The starting design was a 66-residue minibinder of three helices, modelled against peptide deformylase with its C-terminal tail reaching into a pocket on the target.

Target sequence: MAERKIVLVGTPVLRERASEVGPEMLGTPALHDLVADMVETMRKAPGVGLAAPQIGVPLRVIVLEDSDRSMSYLTEEERRARGRVVVPLTAIVNPVLRFLGKEKHTFGEGCLSVPGYSAQVARFAEVEVTGLTADGAPYSWGVSGWPARILQHEIDHLDGTLYVDRMNTRTLAALEPRED

Starting binder sequence: SEEELRKETEYILRKAKIFLRIIEGPPGYDADKFYEIKKYFKDKAKNSKNAKVRRQARILADYEPI

Predicted starting complex, target first:
Amino acid sequence: MAERKIVLVGTPVLRERASEVGPEMLGTPALHDLVADMVETMRKAPGVGLAAPQIGVPLRVIVLEDSDRSMSYLTEEERRARGRVVVPLTAIVNPVLRFLGKEKHTFGEGCLSVPGYSAQVARFAEVEVTGLTADGAPYSWGVSGWPARILQHEIDHLDGTLYVDRMNTRTLAALEPRED
Amino acid sequence: SEEELRKETEYILRKAKIFLRIIEGPPGYDADKFYEIKKYFKDKAKNSKNAKVRRQARILADYEPI
Repeated sequence: MAERKIVLVGTPVLRERASEVGPEMLGTPALHDLVADMVETMRKAPGVGLAAPQIGVPLRVIVLEDSDRSMSYLTEEERRARGRVVVPLTAIVNPVLRFLGKEKHTFGEGCLSVPGYSAQVARFAEVEVTGLTADGAPYSWGVSGWPARILQHEIDHLDGTLYVDRMNTRTLAALEPRED
Repeated sequence: SEEELRKETEYILRKAKIFLRIIEGPPGYDADKFYEIKKYFKDKAKNSKNAKVRRQARILADYEPI
């Protein structure tokens, strides 16, 4: 496994629809190596999610993980407000979302492919994701809160969508302050 | 005092630069430092008496990478 370079906004792969992983790739060392590289890349960034296009691979594969360590800067109250809970390391191949209602929650987001900025983004509160494991087994997960937000963010990458396409544009902020 | 406000502003600017190097940097990343600096920003966003520091800290505290 190896850390991969994260490609930045302006790179064409981030604006294209990623290809589905065909059945011949399921369970192969190549797919497992891709997932392992994505996981190492996400953890070292650090991030709680990553989509294969972010490392230049135009395939419909996402990984996510959220731990006590990655949310350690949040109080218990702030975690509850976000619906942010531990998400064990998860890889999903060919994921498809279904929205389970119309309720949305708005929080700040950043993206490893759009460094140096943040903005407020409304996301659906509850979703169901279906897809495959890297071995090709069926996978299904119904979630709300922060895990639902992560899934929407990462699956958007597979469709060429970045958070800046959905943000409240008046909330876009540069993280780097100006020196006087 | 004005000097204390100026020093606090300079300090948060230095912390913001360290934070950006962590999130944009390749090898040598330090996750513990990332989370420590996030806690610092959250504290300053809530508790600093310096309005410029509170505003800058809020921006950095609200950054939640996904």

All structures and outcomes described here were computed, and none was measured at the bench. Binder helices 1 and 3 lay against the target's C-terminal loop, with L20, I59 and L60 around target L175, and L13, A16 and Q56 around target P177. Binder helix 2 gathered Y35, K38, K39 and K42 around target Y73, while its D32 and K42 formed salt bridges with target R69 and E78, respectively. Binder Y29 and F34 covered target P46. In the tail, E64 paired with target R82 and R84, and I66 sat among target V48, E109, R149, I150 and H153. Each mutant carried binder replacements made on the running best and was compared with it.

L20K was predicted to be harmless. The leucine in helix 1 had rested against target L175 and E176, whereas the lysine left L175 and formed a salt bridge with E176. The new charge pair may have offset the lost hydrophobic contact. The starting design remained the running best.

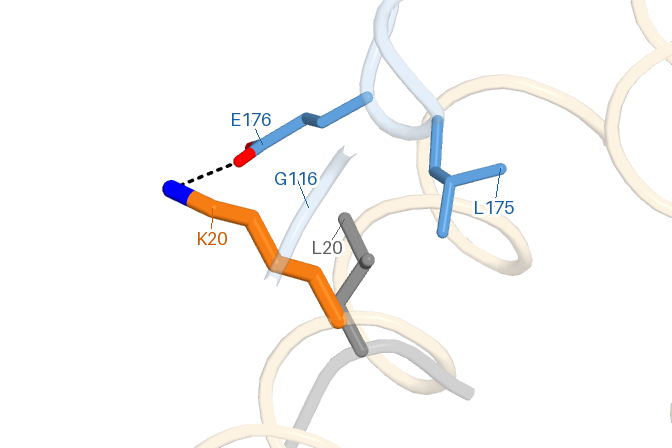
L20K beside target G116, L175 and E176, with the old side chain in gray, the new one in orange and target residues in blue. Here and below, any dashes link polar atoms that lie close in one sampled model; only those that persist from model to model count as bonds in the text.

Y11E was predicted to improve binding and became the running best. Neither residue at this helix 1 position held a lasting contact with the target, so direct contacts did not explain the gain. Elsewhere, binder A31 acquired a backbone hydrogen bond with target K44, and binder Y29 and P65 reached target I6 and P46, respectively. The tail gave up some packing against target S118 and V48.

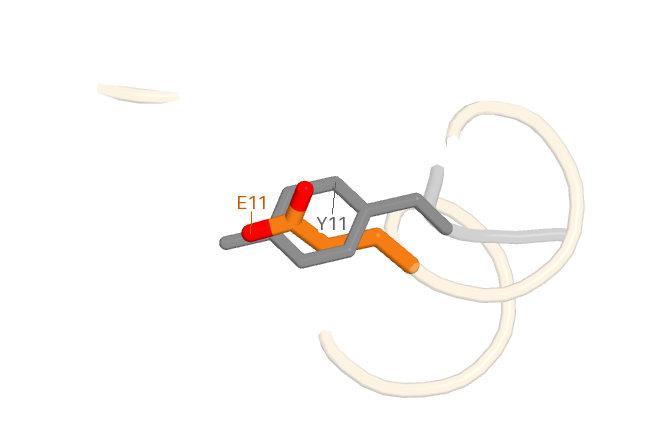
Y11E, with no target residue near enough to be drawn.

Q56N + I66N was predicted to be harmful and was discarded. In helix 3, N56 still touched target P177 but lacked the glutamine's hydrogen bond to the target R178 backbone. In the tail, N66 retained target G110 and H153 but lost backbone hydrogen bonds with V48 and G49 and packing against E109, W146, R149 and I150. A polar amide probably filled this pocket poorly, although the pair did not separate the cost of each replacement.

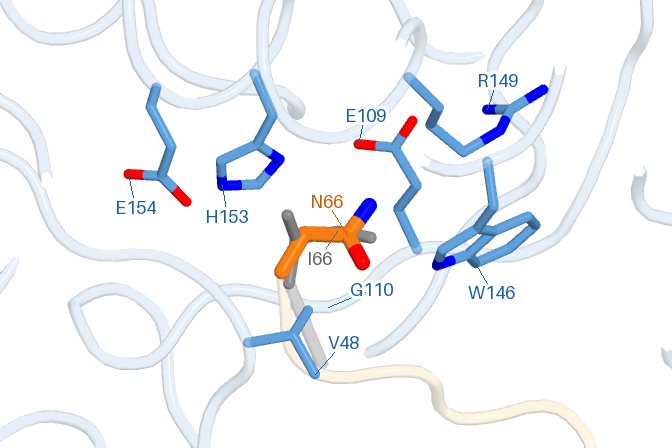
I66N among target V48, E109, G110, W146, R149, H153 and E154.

For Q56W, the prediction was a boost to binding. The tryptophan gave up the hydrogen bond to the target R178 backbone and instead lay along target P177, R178 and E179, while nearby binder K52 gained a salt bridge with E179. The broad indole ring plausibly covered this loop better than a slender amide could. Q56W joined Y11E in the running best.

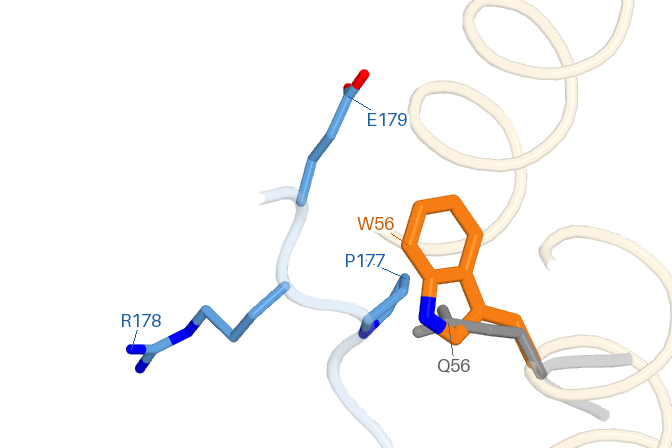
Q56W alongside target P177, R178 and E179.

K52R left predicted binding essentially unchanged and was not kept. The lysine's salt bridge from helix 3 to target E179 disappeared, and the arginine only grazed target D180, while binder L13 came into contact with E179. Either the bridge contributed little or the new packing made up for it.

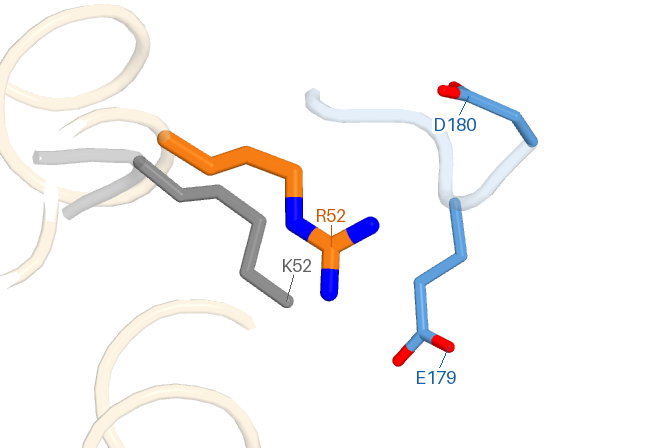
K52R near target E179 and D180.

L20A was predicted to impair binding and was set aside. The alanine reached neither target L175 nor E176, and the bridge between binder K52 and target E179 was also lost. Since lysine had been tolerated here, position 20 seemed to need a side chain long enough to engage the loop, whether by hydrophobic packing or by charge.

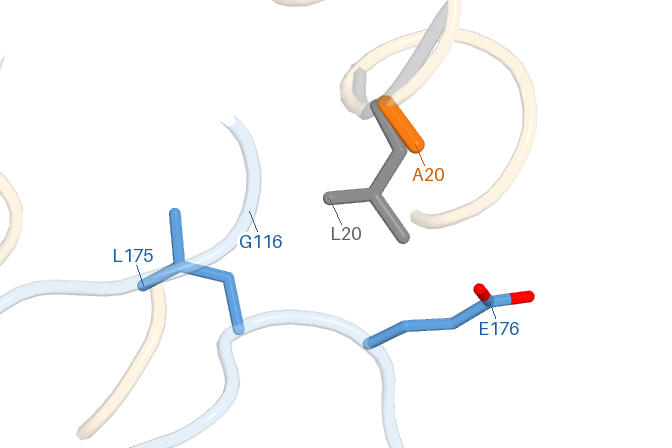
L20A with target G116, L175 and E176.

T9I was harmless in the prediction, and the running best stayed as it was. Threonine and isoleucine, both branched at the beta carbon, made only glancing contact from helix 1 to target E179. Binder K52 again lost its bridge to that glutamate, which suggested that the bridge alone was dispensable.

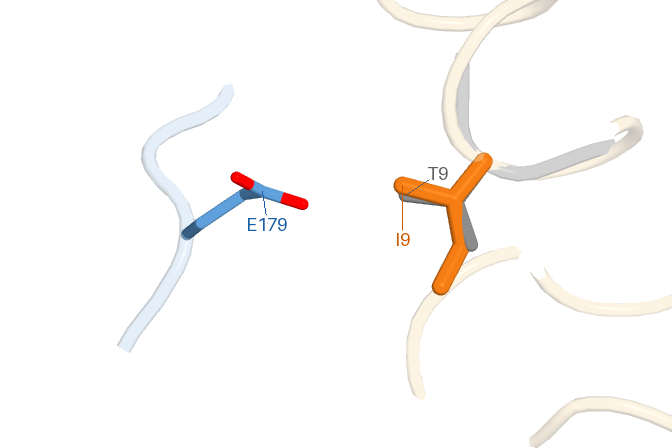
T9I next to target E179.

Y29F was predicted neither to improve nor to impair binding, and was not carried forward. Without the hydroxyl, this loop residue no longer reached target I6, but its ring stayed against target K44, A45 and P46. Other contacts shifted, including a new hydrogen bond from binder E64 to target Y73. The hydroxyl at position 29 appeared to add little.

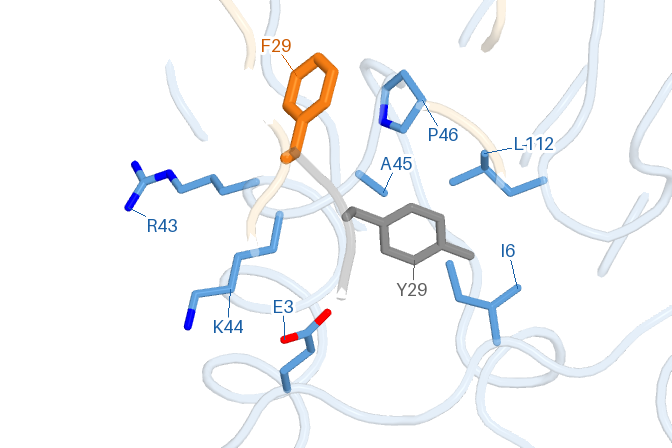
Y29F with target E3, I6, R43, K44, A45, P46 and L112.

E64R was predicted to diminish binding sharply and was rejected. The tail glutamate had formed salt bridges with target R82 and R84. The arginine kept the backbone hydrogen bond with target G110 and the contact with target W146, but broke the bridges and brought a positive charge close to R84. Binder I66 also lost its backbone bond with target V48. Exchanging attraction for repulsion at this basic patch was the likely cause of the large penalty.

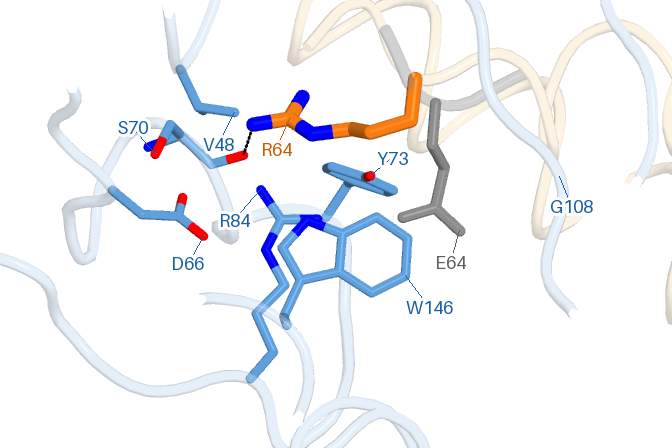
E64R among target V48, D66, S70, Y73, R84, G108 and W146.

Together, I12F + D30N were predicted to be harmless. In helix 1, the phenylalanine reached target P177, where the isoleucine had made no consistent contact. In the loop, aspartate and asparagine alike only brushed target K44. The added packing brought no net benefit in this pair, and neither replacement was retained.

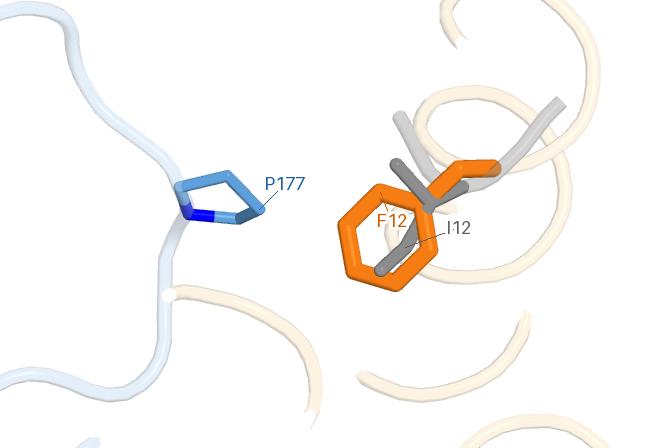
I12F beside target P177.

Y63S was predicted to be harmful, so the tyrosine stayed. Its ring, near the start of the tail, had spanned target G110 and L175, whereas the serine touched only L175. A large side chain here probably filled the space between the pocket's rim and the target's C-terminal loop, which serine was too small to do.

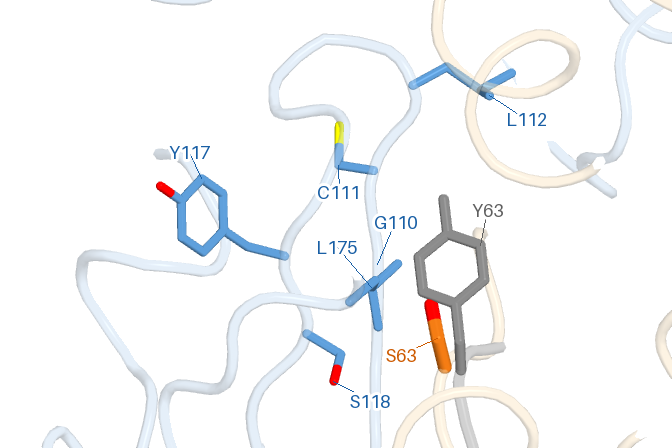
Y63S with target G110, C111, L112, Y117, S118 and L175.

With K39N, predicted binding held steady and the running best did not change. The helix 2 lysine had touched target S72 and Y73, and the shorter asparagine kept only Y73. Neither the positive charge nor the extra reach seemed important at this position.

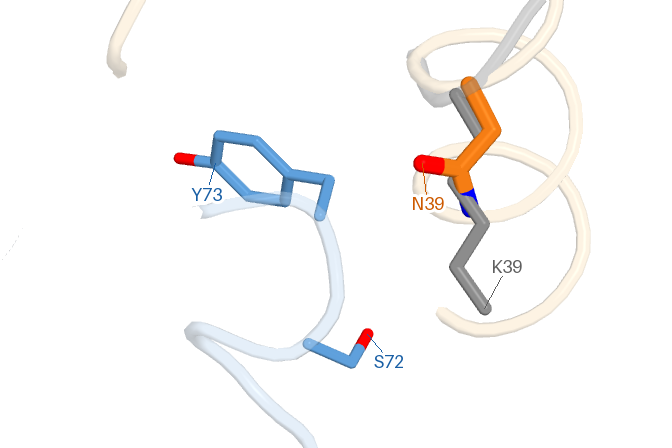
K39N near target S72 and Y73.

P26A + A31V was predicted to be helpful, and both replacements entered the running best. Loop position 26 had no persistent target contact as proline or alanine. In helix 2, V31 exchanged the alanine's backbone hydrogen bond with target K44 for packing against target P46. Binder Y29 withdrew from target A45 and P46, and binder L13 reached target E179. Valine's larger nonpolar surface may have suited the ring of P46, but removing the binder's proline could also have relaxed the loop, and neither replacement was tested alone.

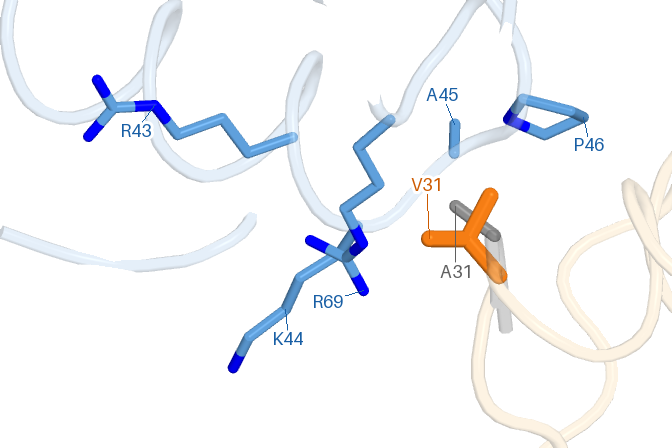
A31V with target R43, K44, A45, P46 and R69.

T9H was predicted to diminish binding and was dropped. Like the threonine, the histidine scarcely met target E179, but binder L13, K52 and W56 all lost their contacts with that residue. Because isoleucine had been tolerated, the shape or polarity of the imidazole may have disturbed the packing around the end of the target loop.

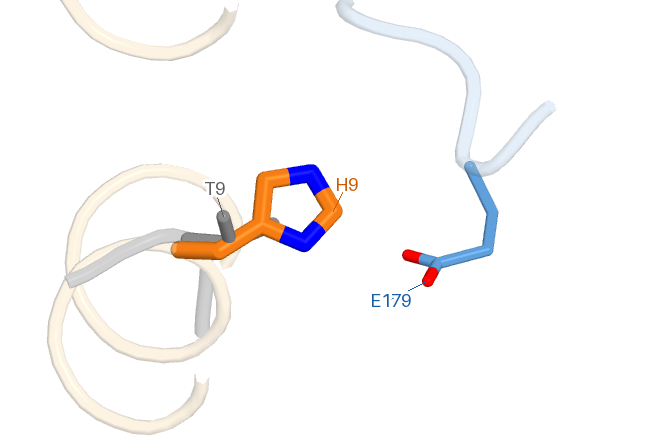
T9H beside target E179.

For I66T, the prediction was impaired binding, and the isoleucine was retained. The threonine made hydrogen bonds to target H153 and the G110 backbone and kept the backbone bond with target G49. However, it lost the bond with target V48 and the packing against target E109, W146, R149 and I150. Polar contacts apparently could not substitute for hydrophobic bulk in this pocket, consistent with the mutant that carried I66N.

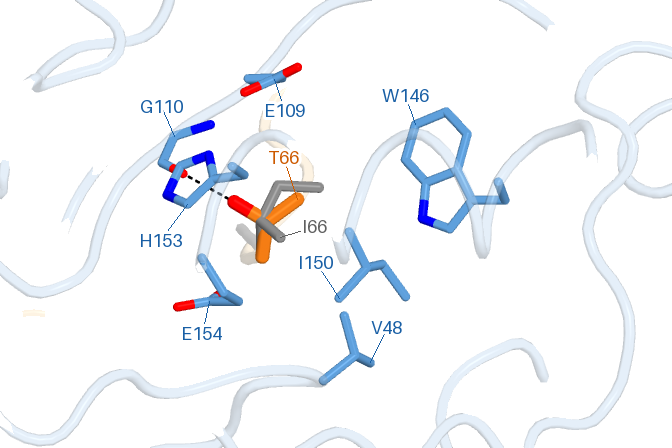
I66T among target V48, E109, G110, W146, I150, H153 and E154.

L5E was predicted to be harmless and was not adopted. Neither leucine nor glutamate engaged the target in any sustained way from this early position in helix 1, which probably explained why so large a chemical change was tolerated.

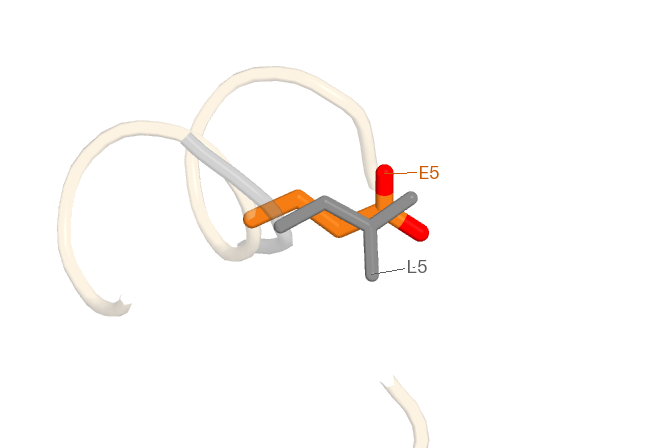
L5E, with no target residue within drawing range.

The best design overall carried Y11E + P26A + A31V + Q56W. It was predicted to bind far better than the starting design, and its interface was modelled with confidence.

Final binder sequence: SEEELRKETEEILRKAKIFLRIIEGAPGYDVDKFYEIKKYFKDKAKNSKNAKVRRWARILADYEPI

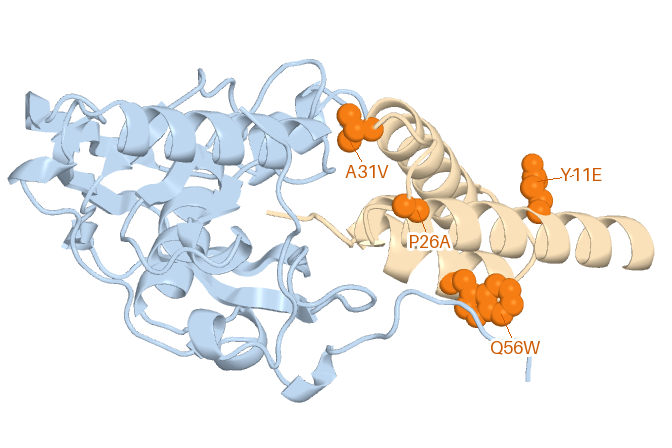
The whole final complex, with the target in pale blue, the binder in pale orange and side chains that differ from the start as orange spheres.

The predictions favored a binder whose tail formed backbone hydrogen bonds with target V48, G49 and G110 and matched its side chains to the surrounding pocket. This meant a hydrophobic residue such as isoleucine at position 66, an acidic one at 64 facing target R82 and R84, and a large one such as tyrosine at 63. Along the target loop from L175 to E179, they favored a long side chain at binder position 20 and a broad aromatic ring at 56. Glutamate at binder position 11 was also preferred, without a direct contact to explain it, as was the pairing of alanine at 26 with valine at 31, the latter against target P46. Helix 2 remained seated on target R69, Y73 and E78, although most of those contacts went untested.

The predictions most strongly disfavored a positive charge at binder position 64. They also weighed against a small polar residue at 63 or 66, truncation to alanine at 20, and histidine at 9. Binder positions 5, 12, 29, 30, 39 and 52 accepted the replacements tried with little change in predicted binding.